# Recognizing the C2 domain of cyclin-G-associated kinase

A phenylalanine projects from a helical segment of the C2 tensin-type domain of human cyclin-G-associated kinase, and an 81-residue minibinder gathers side chains from neighboring strands around its ring.

Target sequence: SKPILVRAVVMTPVPLFSKQRSGCRPFCEVYVGDERVASTSQEYDKMRDFKIEDGKAVIPLGVTVQGDVLIVIYHARSTLGGRLQAKMASMKMFQIQFHTGFVPRNATTVKFAKYDLDACDIQEKYPDLFQVNLEVEVE

Starting binder: MITLRGPGGVRIEVDNPDDDRPGIVRVYPPDSDEPQEFETSLKPRIRILPDRIYIQLSRSRYLNIRKVNGRWKVTLIEVEV

Predicted starting complex, target first:
Amino acid sequence: SKPILVRAVVMTPVPLFSKQRSGCRPFCEVYVGDERVASTSQEYDKMRDFKIEDGKAVIPLGVTVQGDVLIVIYHARSTLGGRLQAKMASMKMFQIQFHTGFVPRNATTVKFAKYDLDACDIQEKYPDLFQVNLEVEVE
Amino acid sequence: MITLRGPGGVRIEVDNPDDDRPGIVRVYPPDSDEPQEFETSLKPRIRILPDRIYIQLSRSRYLNIRKVNGRWKVTLIEVEV
């Protein structure tokens, strides 16, 4: 099958994972088979905080994948662990899987509806019309 | 009509489309006679792996069938061109 460049993970609308349920600070890990091939985890302050009024939350990527792909999306939280101010905790939001062999040559987007996510037990954190789009380029 | 066995006791039934009707794929979780049904517009391409199943329903739609939290889950993936 052909390699696929994953340009971004786009969450529309913004999921409500912050304590005030105002948005989220997302990052992701990308796996091919059992190997992690990308991570967008950074220092807490360097990861973008999206508010519901932003309309969508976007995690830029630039990873080329081939085969069985797993993407795990997290929400980052700041911890209050005493003297360790840079400490970060994370909460898994959901994960998605796809296989590049089923993505046609001229594809631009791979779409996942709310009920197709591998985290449906947390339904109240997702708006009713929530969807996840992978912006892709084949080859 | 074709019947296939997947991992974990999942069963797949495939009834291909013809000129008069769309095709049907039925996915049976283990130990259940109640399937989820999906229409197809082509003869499904199917990939069976030790821990999951991919089934193409059309040029832009396919299923990912795998175990999540101890239960077999069926996800419909749509691809935009």

That residue is target Phe102. Nearby, binder strand 8 pairs with the target backbone along Thr108, Thr109 and Lys111, while target Asp68, Asp116 and Asp118 supply negative charge. All structures and binding effects here are predictions, and experiments might disagree.

Each mutant is made from and compared with the reference, the best binder so far. Mutations are always in the binder.

## Arg52Lys + Thr75Ser + Val79Ile

Arg52, on strand 6, forms a salt bridge with target Asp68. On strand 8, Thr75 contacts target Asp116, and Val79 lies against Pro104, Ala107 and Val110. Predicted binding strength is far higher than for the start, and this mutant becomes the reference.

Lys52 keeps the bridge, packs against Asp68 and adds a hydrogen bond to target Gln97, while Ser75 and Ile79 retain their predecessors' partners. A closer fit around Asp68 may contribute, but no single mutation can be credited.

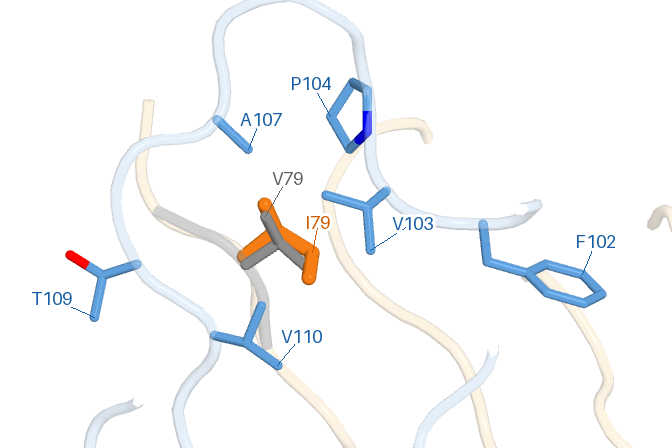
Val79Ile, with the old side chain gray, the new one orange, and target residues including Pro104, Ala107 and Val110 blue. Only one of the repeated predictions is pictured each time, with dashes for its possible hydrogen bonds; the description keeps to bonds found in a majority of the models.

## Pro7Arg + Leu49Arg + Ile79Val

Pro7, on strand 1, has no lasting target contact. Leu49, on strand 5, rests against target Asp68, and Ile79 against Pro104, Ala107 and Val110. The mutations make modelled binding far weaker.

Neither arginine finds a steady partner, and Val79 touches the same residues as Ile79. Binder Lys52 and Tyr54 lose packing on target Asp68 and Phe98, respectively, which suggests a loosened fit.

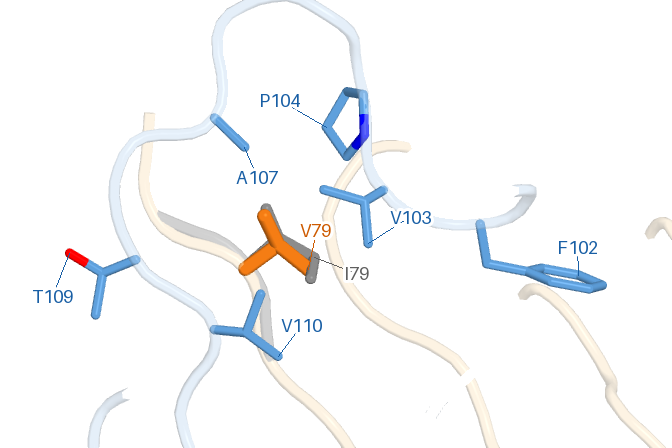
Ile79Val beside target Pro104, Ala107 and Val110.

## Tyr62Glu

Tyr62, on strand 7, leans on target Phe102 and hydrogen-bonds to the His99 backbone. The mutant's predicted grip is far looser than before.

Glu62 keeps both contacts, but binder Arg45 loses its bond to target Gly101, and binder Arg47 leaves Phe102. A carboxylate is costly to remove from water and is probably a poor neighbor for this ring.

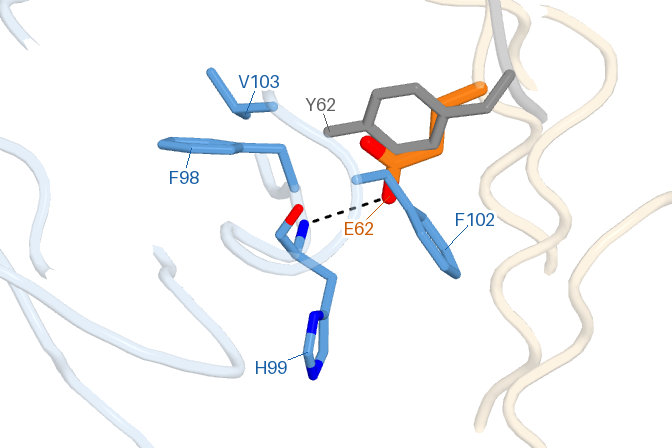
Tyr62Glu beside target His99 and Phe102.

## Ile79Val

Ile79, which meets target Pro104, Ala107 and Val110, is now shortened on its own. Computed engagement with the target likely remains steady, and the reference keeps isoleucine.

Val79 gives up Val110 but still reaches Pro104 and Ala107, apparently enough nonpolar contact in this background.

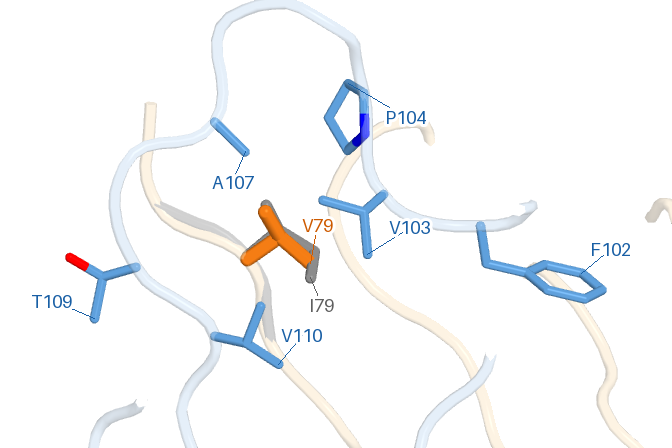
Ile79Val with target Val103, Pro104, Ala107 and Val110.

## Arg47Thr + Arg66Asn + Glu80His

Arg47, on strand 5, lies across target His99 and Phe102. Arg66, on strand 7, bridges to target Asp118 and bonds to the Asp116 backbone, while Glu80, on strand 8, pairs with Thr108 and Thr109. The combination probably weakens predicted binding and is set aside.

Thr47 touches only Phe102, Asn66 offers just a hydrogen bond to Asp118, and His80 preserves the strand pairing. The shorter reach at 47 and 66 is a possible cause.

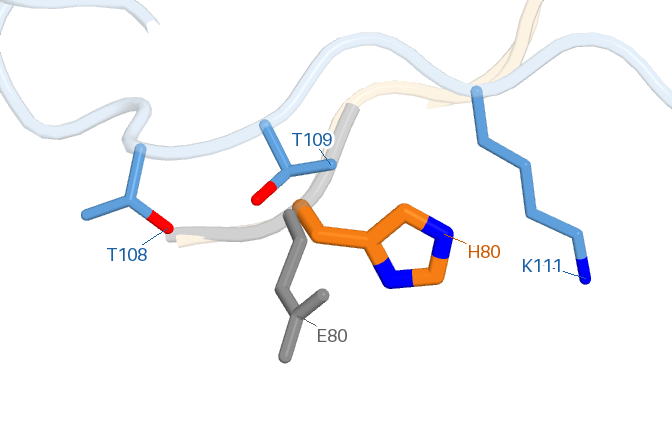
Glu80His beside target Thr108, Thr109 and Lys111.

## Val81Leu

Val81, the binder's last residue, touches target loop residues Asn106 and Ala107. Built from the reference, the mutant is predicted to be neither stronger nor weaker, and valine stays.

Leu81 also reaches target Pro104, but binder Arg66 and Ser75 lose their bonds to the target Asp116 backbone. These changes may cancel.

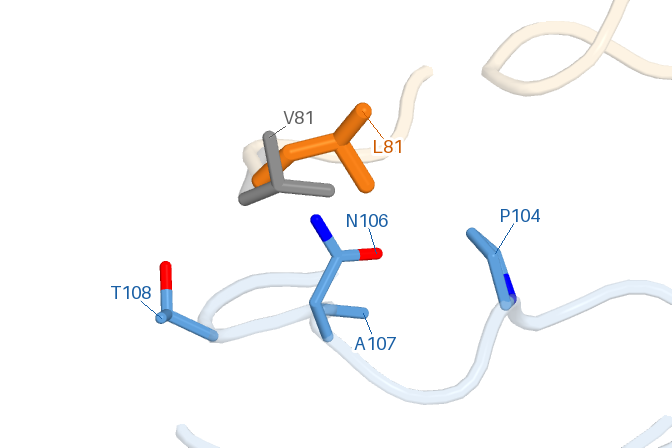
Val81Leu beside target Pro104, Asn106 and Ala107.

## Arg59Ile + Tyr62Val

Arg59, in a loop, only grazes target Phe102 and Pro104, while Tyr62 contacts Phe102 and the His99 backbone. Computed binding strength is higher than for the reference, and both mutations are carried forward.

Ile59 settles against Pro104, and Val62 keeps the Phe102 contact without the hydrogen bond. Branched hydrocarbons plausibly suit these nonpolar rings, although the share of each mutation is unknown.

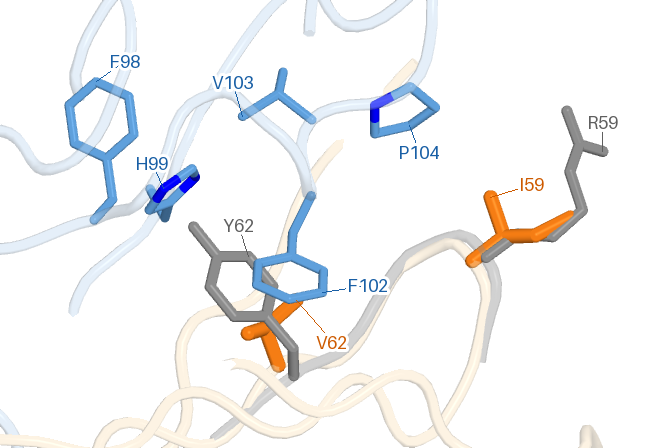
Tyr62Val and Arg59Ile with target His99, Phe102 and Pro104.

## Leu49Arg + Val62Tyr + Glu78Arg

Leu49 touches target Asp68, Val62 touches Phe102, and Glu78, on strand 8, pairs with the Lys111 backbone. The mutations leave predicted binding essentially no different, and the reference stands.

Tyr62 regains its bond to target His99, and Arg78 bridges to Asp116. Arg49 bridges to Asp68 as binder Lys52 lets go, so this ion pair may merely replace another.

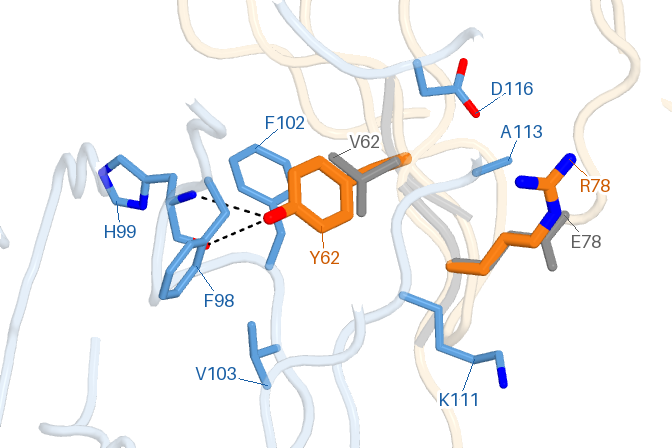
Glu78Arg and Val62Tyr with target His99, Phe102, Lys111 and Asp116.

## Ser75Thr + Ile79Val

Ser75 rests on target Asp116 and bonds to its backbone, and Ile79 now sits against Val103 and Pro104. The mutant's modelled grip is far looser than before.

Thr75 loses the hydrogen bond and Val79 loses Val103, while binder Arg66 and Lys73 shed bonds to the target backbone. Since Ile79Val alone is neutral in an earlier reference, suspicion falls on threonine's extra methyl group, though the pair may act together.

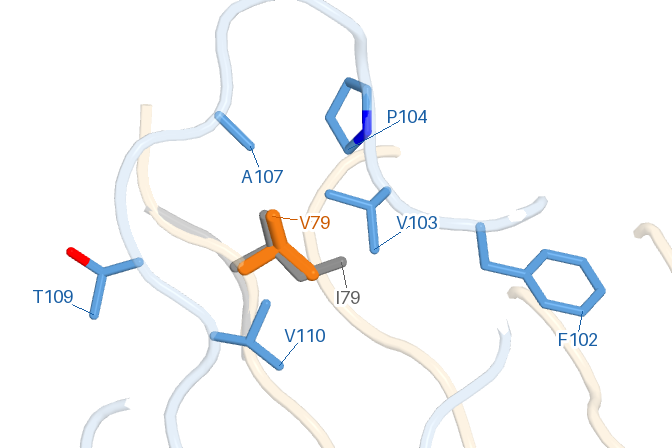
Ile79Val beside target Val103 and Pro104.

## Arg66Asn + Val81Thr

Arg66 engages target Asp118 and the Asp116 backbone, and Val81 contacts Asn106 and Ala107. Engagement is expected to hold steady, and neither mutation is kept.

Asn66 hydrogen-bonds to Asp118, and Thr81 retains Asn106. The salt bridge at 66 therefore seems dispensable when a neutral donor takes its place.

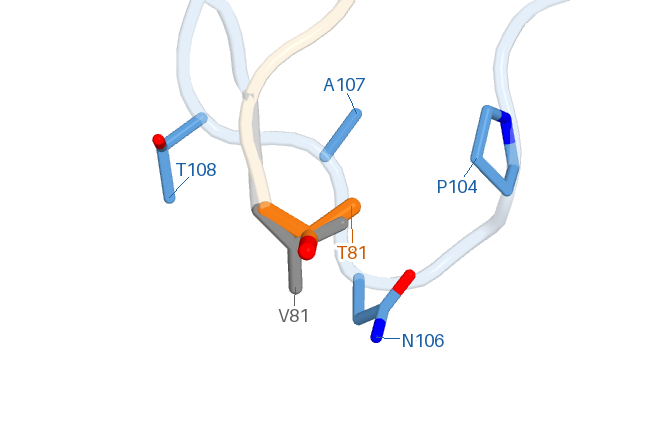
Val81Thr beside target Asn106 and Ala107.

## Tyr54Met + Val81Asn

Tyr54, on strand 6, nestles against target Phe98, His99 and Phe102 and hydrogen-bonds to Asp68 and the Phe98 backbone. Val81 touches target Asn106 and Ala107. The pair greatly weakens predicted binding.

No reliable bound arrangement emerges, so new contacts cannot be described. Position 81 accepts other residues, which points to the loss of tyrosine's ring and hydroxyl as the likelier cause.

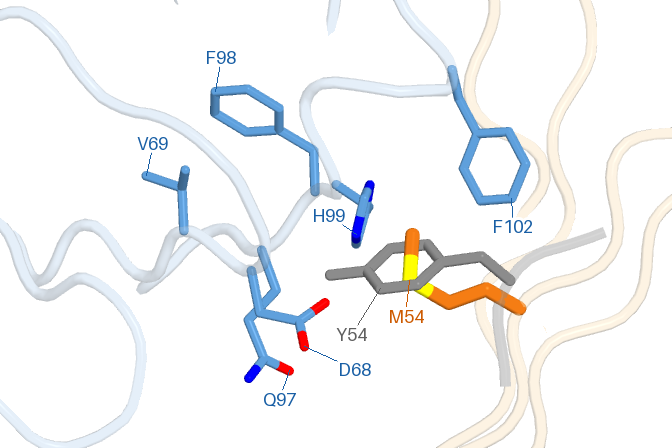
Tyr54Met with target Asp68, Phe98, His99 and Phe102.

## Asn69Ala + Leu76Arg + Ile77Phe

Asn69, in a loop, brushes target Ala119 and Cys120. On strand 8, the Leu76 backbone bonds to target Asp116, and Ile77 meets Phe98 and Phe112. The mutant is computed to bind about as well as the reference, which stays.

Ala69 has no steady partner, Arg76 adds a salt bridge to Asp116, and Phe77 also reaches target Val110. Binder Arg66 and Lys73 lose bonds to the target backbone, perhaps offsetting those gains.

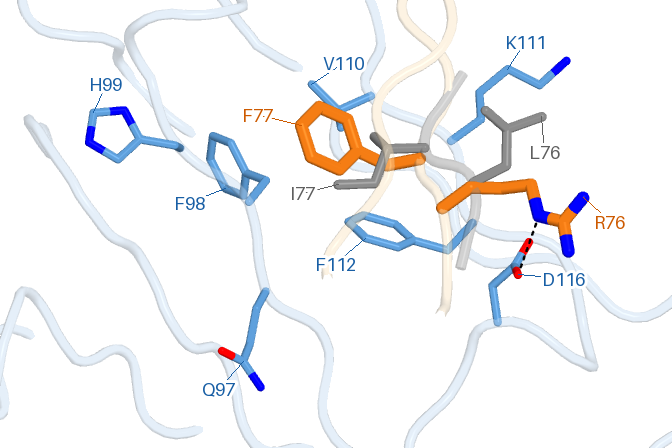
Ile77Phe and Leu76Arg with target Phe98, Val110, Phe112 and Asp116.

## Arg47Ser + Ser75Gln + Glu80Tyr

Arg47 contacts target His99 and Phe102, Ser75 contacts Asp116, and Glu80 supplements its strand pairing with a salt bridge to Lys111. Predicted binding strength falls far below that of the reference.

The binder cannot be placed on the target with any certainty. Glutamine may crowd position 75, as threonine possibly does, but the other mutations could also be responsible.

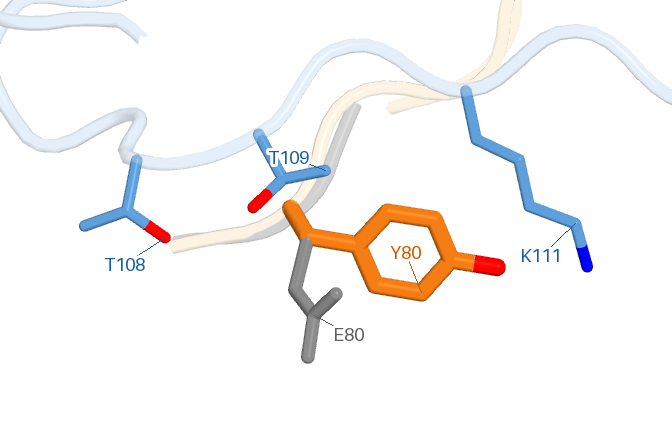
Glu80Tyr beside target Thr108, Thr109 and Lys111.

## Glu78Arg

Glu78 pairs backbone to backbone with target Lys111. Reversing its charge makes modelled binding slightly stronger, and Arg78 joins the reference.

Its contacts are unchanged and do not explain the gain. A positive charge may simply be more welcome near target Asp116, although no salt bridge appears here.

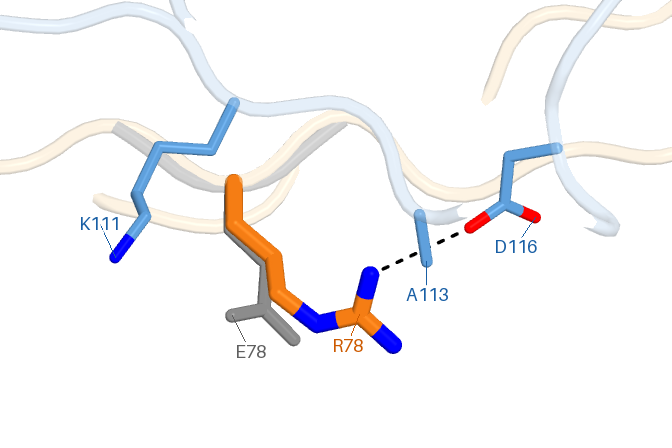
Glu78Arg with target Lys111, Ala113 and Asp116.

## Val62Met + Asn69Val + Val81Thr

Val62 touches target Phe102, Asn69 skims Ala119 and Cys120, and Val81 meets Asn106 and Ala107. The predicted grip is no tighter or looser, so the reference is unchanged.

Met62 extends to target Phe98, Val69 makes no lasting contact, and Thr81 keeps only Asn106. Binder Ile59 also leaves target Pro104, so packing seems redistributed without net benefit.

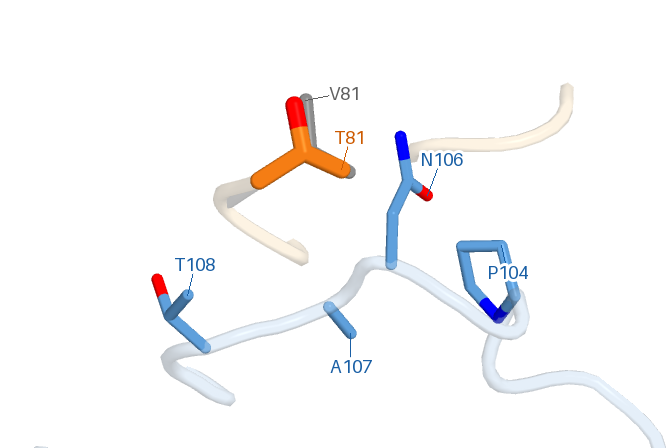
Val81Thr with target Pro104, Asn106 and Ala107.

## Asn64Ser

Asn64, on strand 7, makes only glancing contact with target Gln97. Modelled engagement likely remains steady, and asparagine is retained.

Ser64 has no stable partner, and binder Arg47 and Tyr54 lose some contacts without evident cost. Position 64 appears to contribute little.

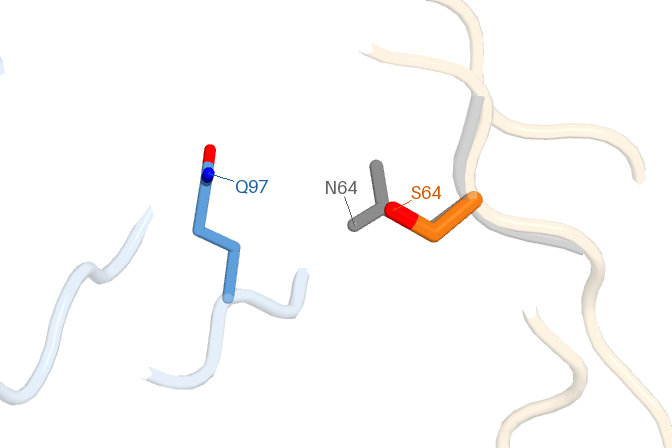
Asn64Ser beside target Gln97.

## Arg47Leu

Arg47 lies against target His99 and Phe102 and hydrogen-bonds to the histidine. The mutation slightly improves predicted binding and is kept.

Leu47 touches both rings without the hydrogen bond. Nonpolar coverage seems to be what matters, and leucine may provide it without the cost of partly burying a charge.

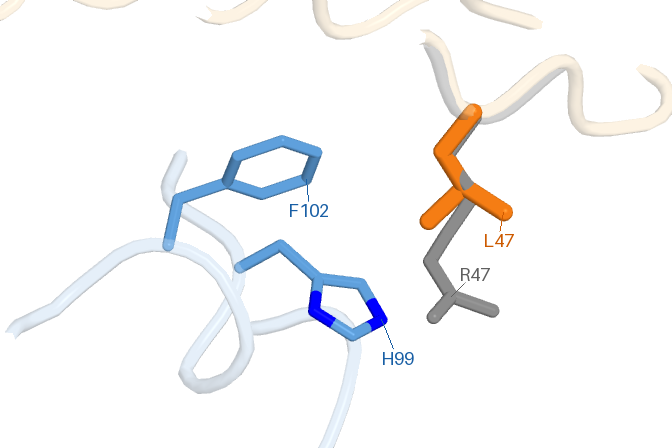
Arg47Leu beside target His99 and Phe102.

## What the target asks of a binder

The best design of the series carries Arg47Leu + Arg52Lys + Arg59Ile + Tyr62Val + Thr75Ser + Glu78Arg + Val79Ile and is predicted to bind far better than the start.

Final binder: MITLRGPGGVRIEVDNPDDDRPGIVRVYPPDSDEPQEFETSLKPRILILPDKIYIQLSISRVLNIRKVNGRWKVSLIRIEV

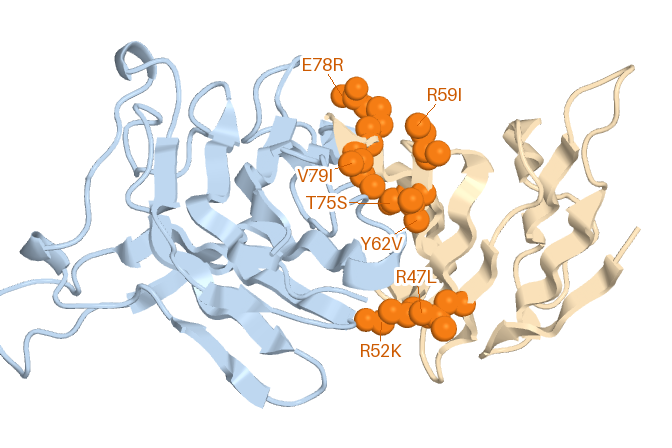
The final complex, with the target pale blue, the binder pale orange, and side chains that differ from the start as orange spheres.

The predictions favor largely nonpolar cover for target His99, Phe102 and Pro104: leucine at binder position 47, and isoleucine at 59 together with valine at 62. They favor keeping binder Tyr54, whose ring joins that cluster while its hydroxyl reaches target Asp68, with binder Lys52 as the aspartate's counter-charge.

On binder strand 8, the preferred pattern is backbone pairing through 78 and 80, a small serine at 75 against target Asp116, and hydrophobic residues at 77 and 79, with a slight preference for arginine over glutamate at 78. Binder positions 64, 66, 69 and 81 appear more forgiving.

The clearest thing to avoid is glutamate at 62. Replacing Tyr54 or enlarging Ser75 also accompanies large predicted losses, though only in combined mutants. An added salt bridge or a larger side chain brings no expected advantage when existing contacts are given up in exchange.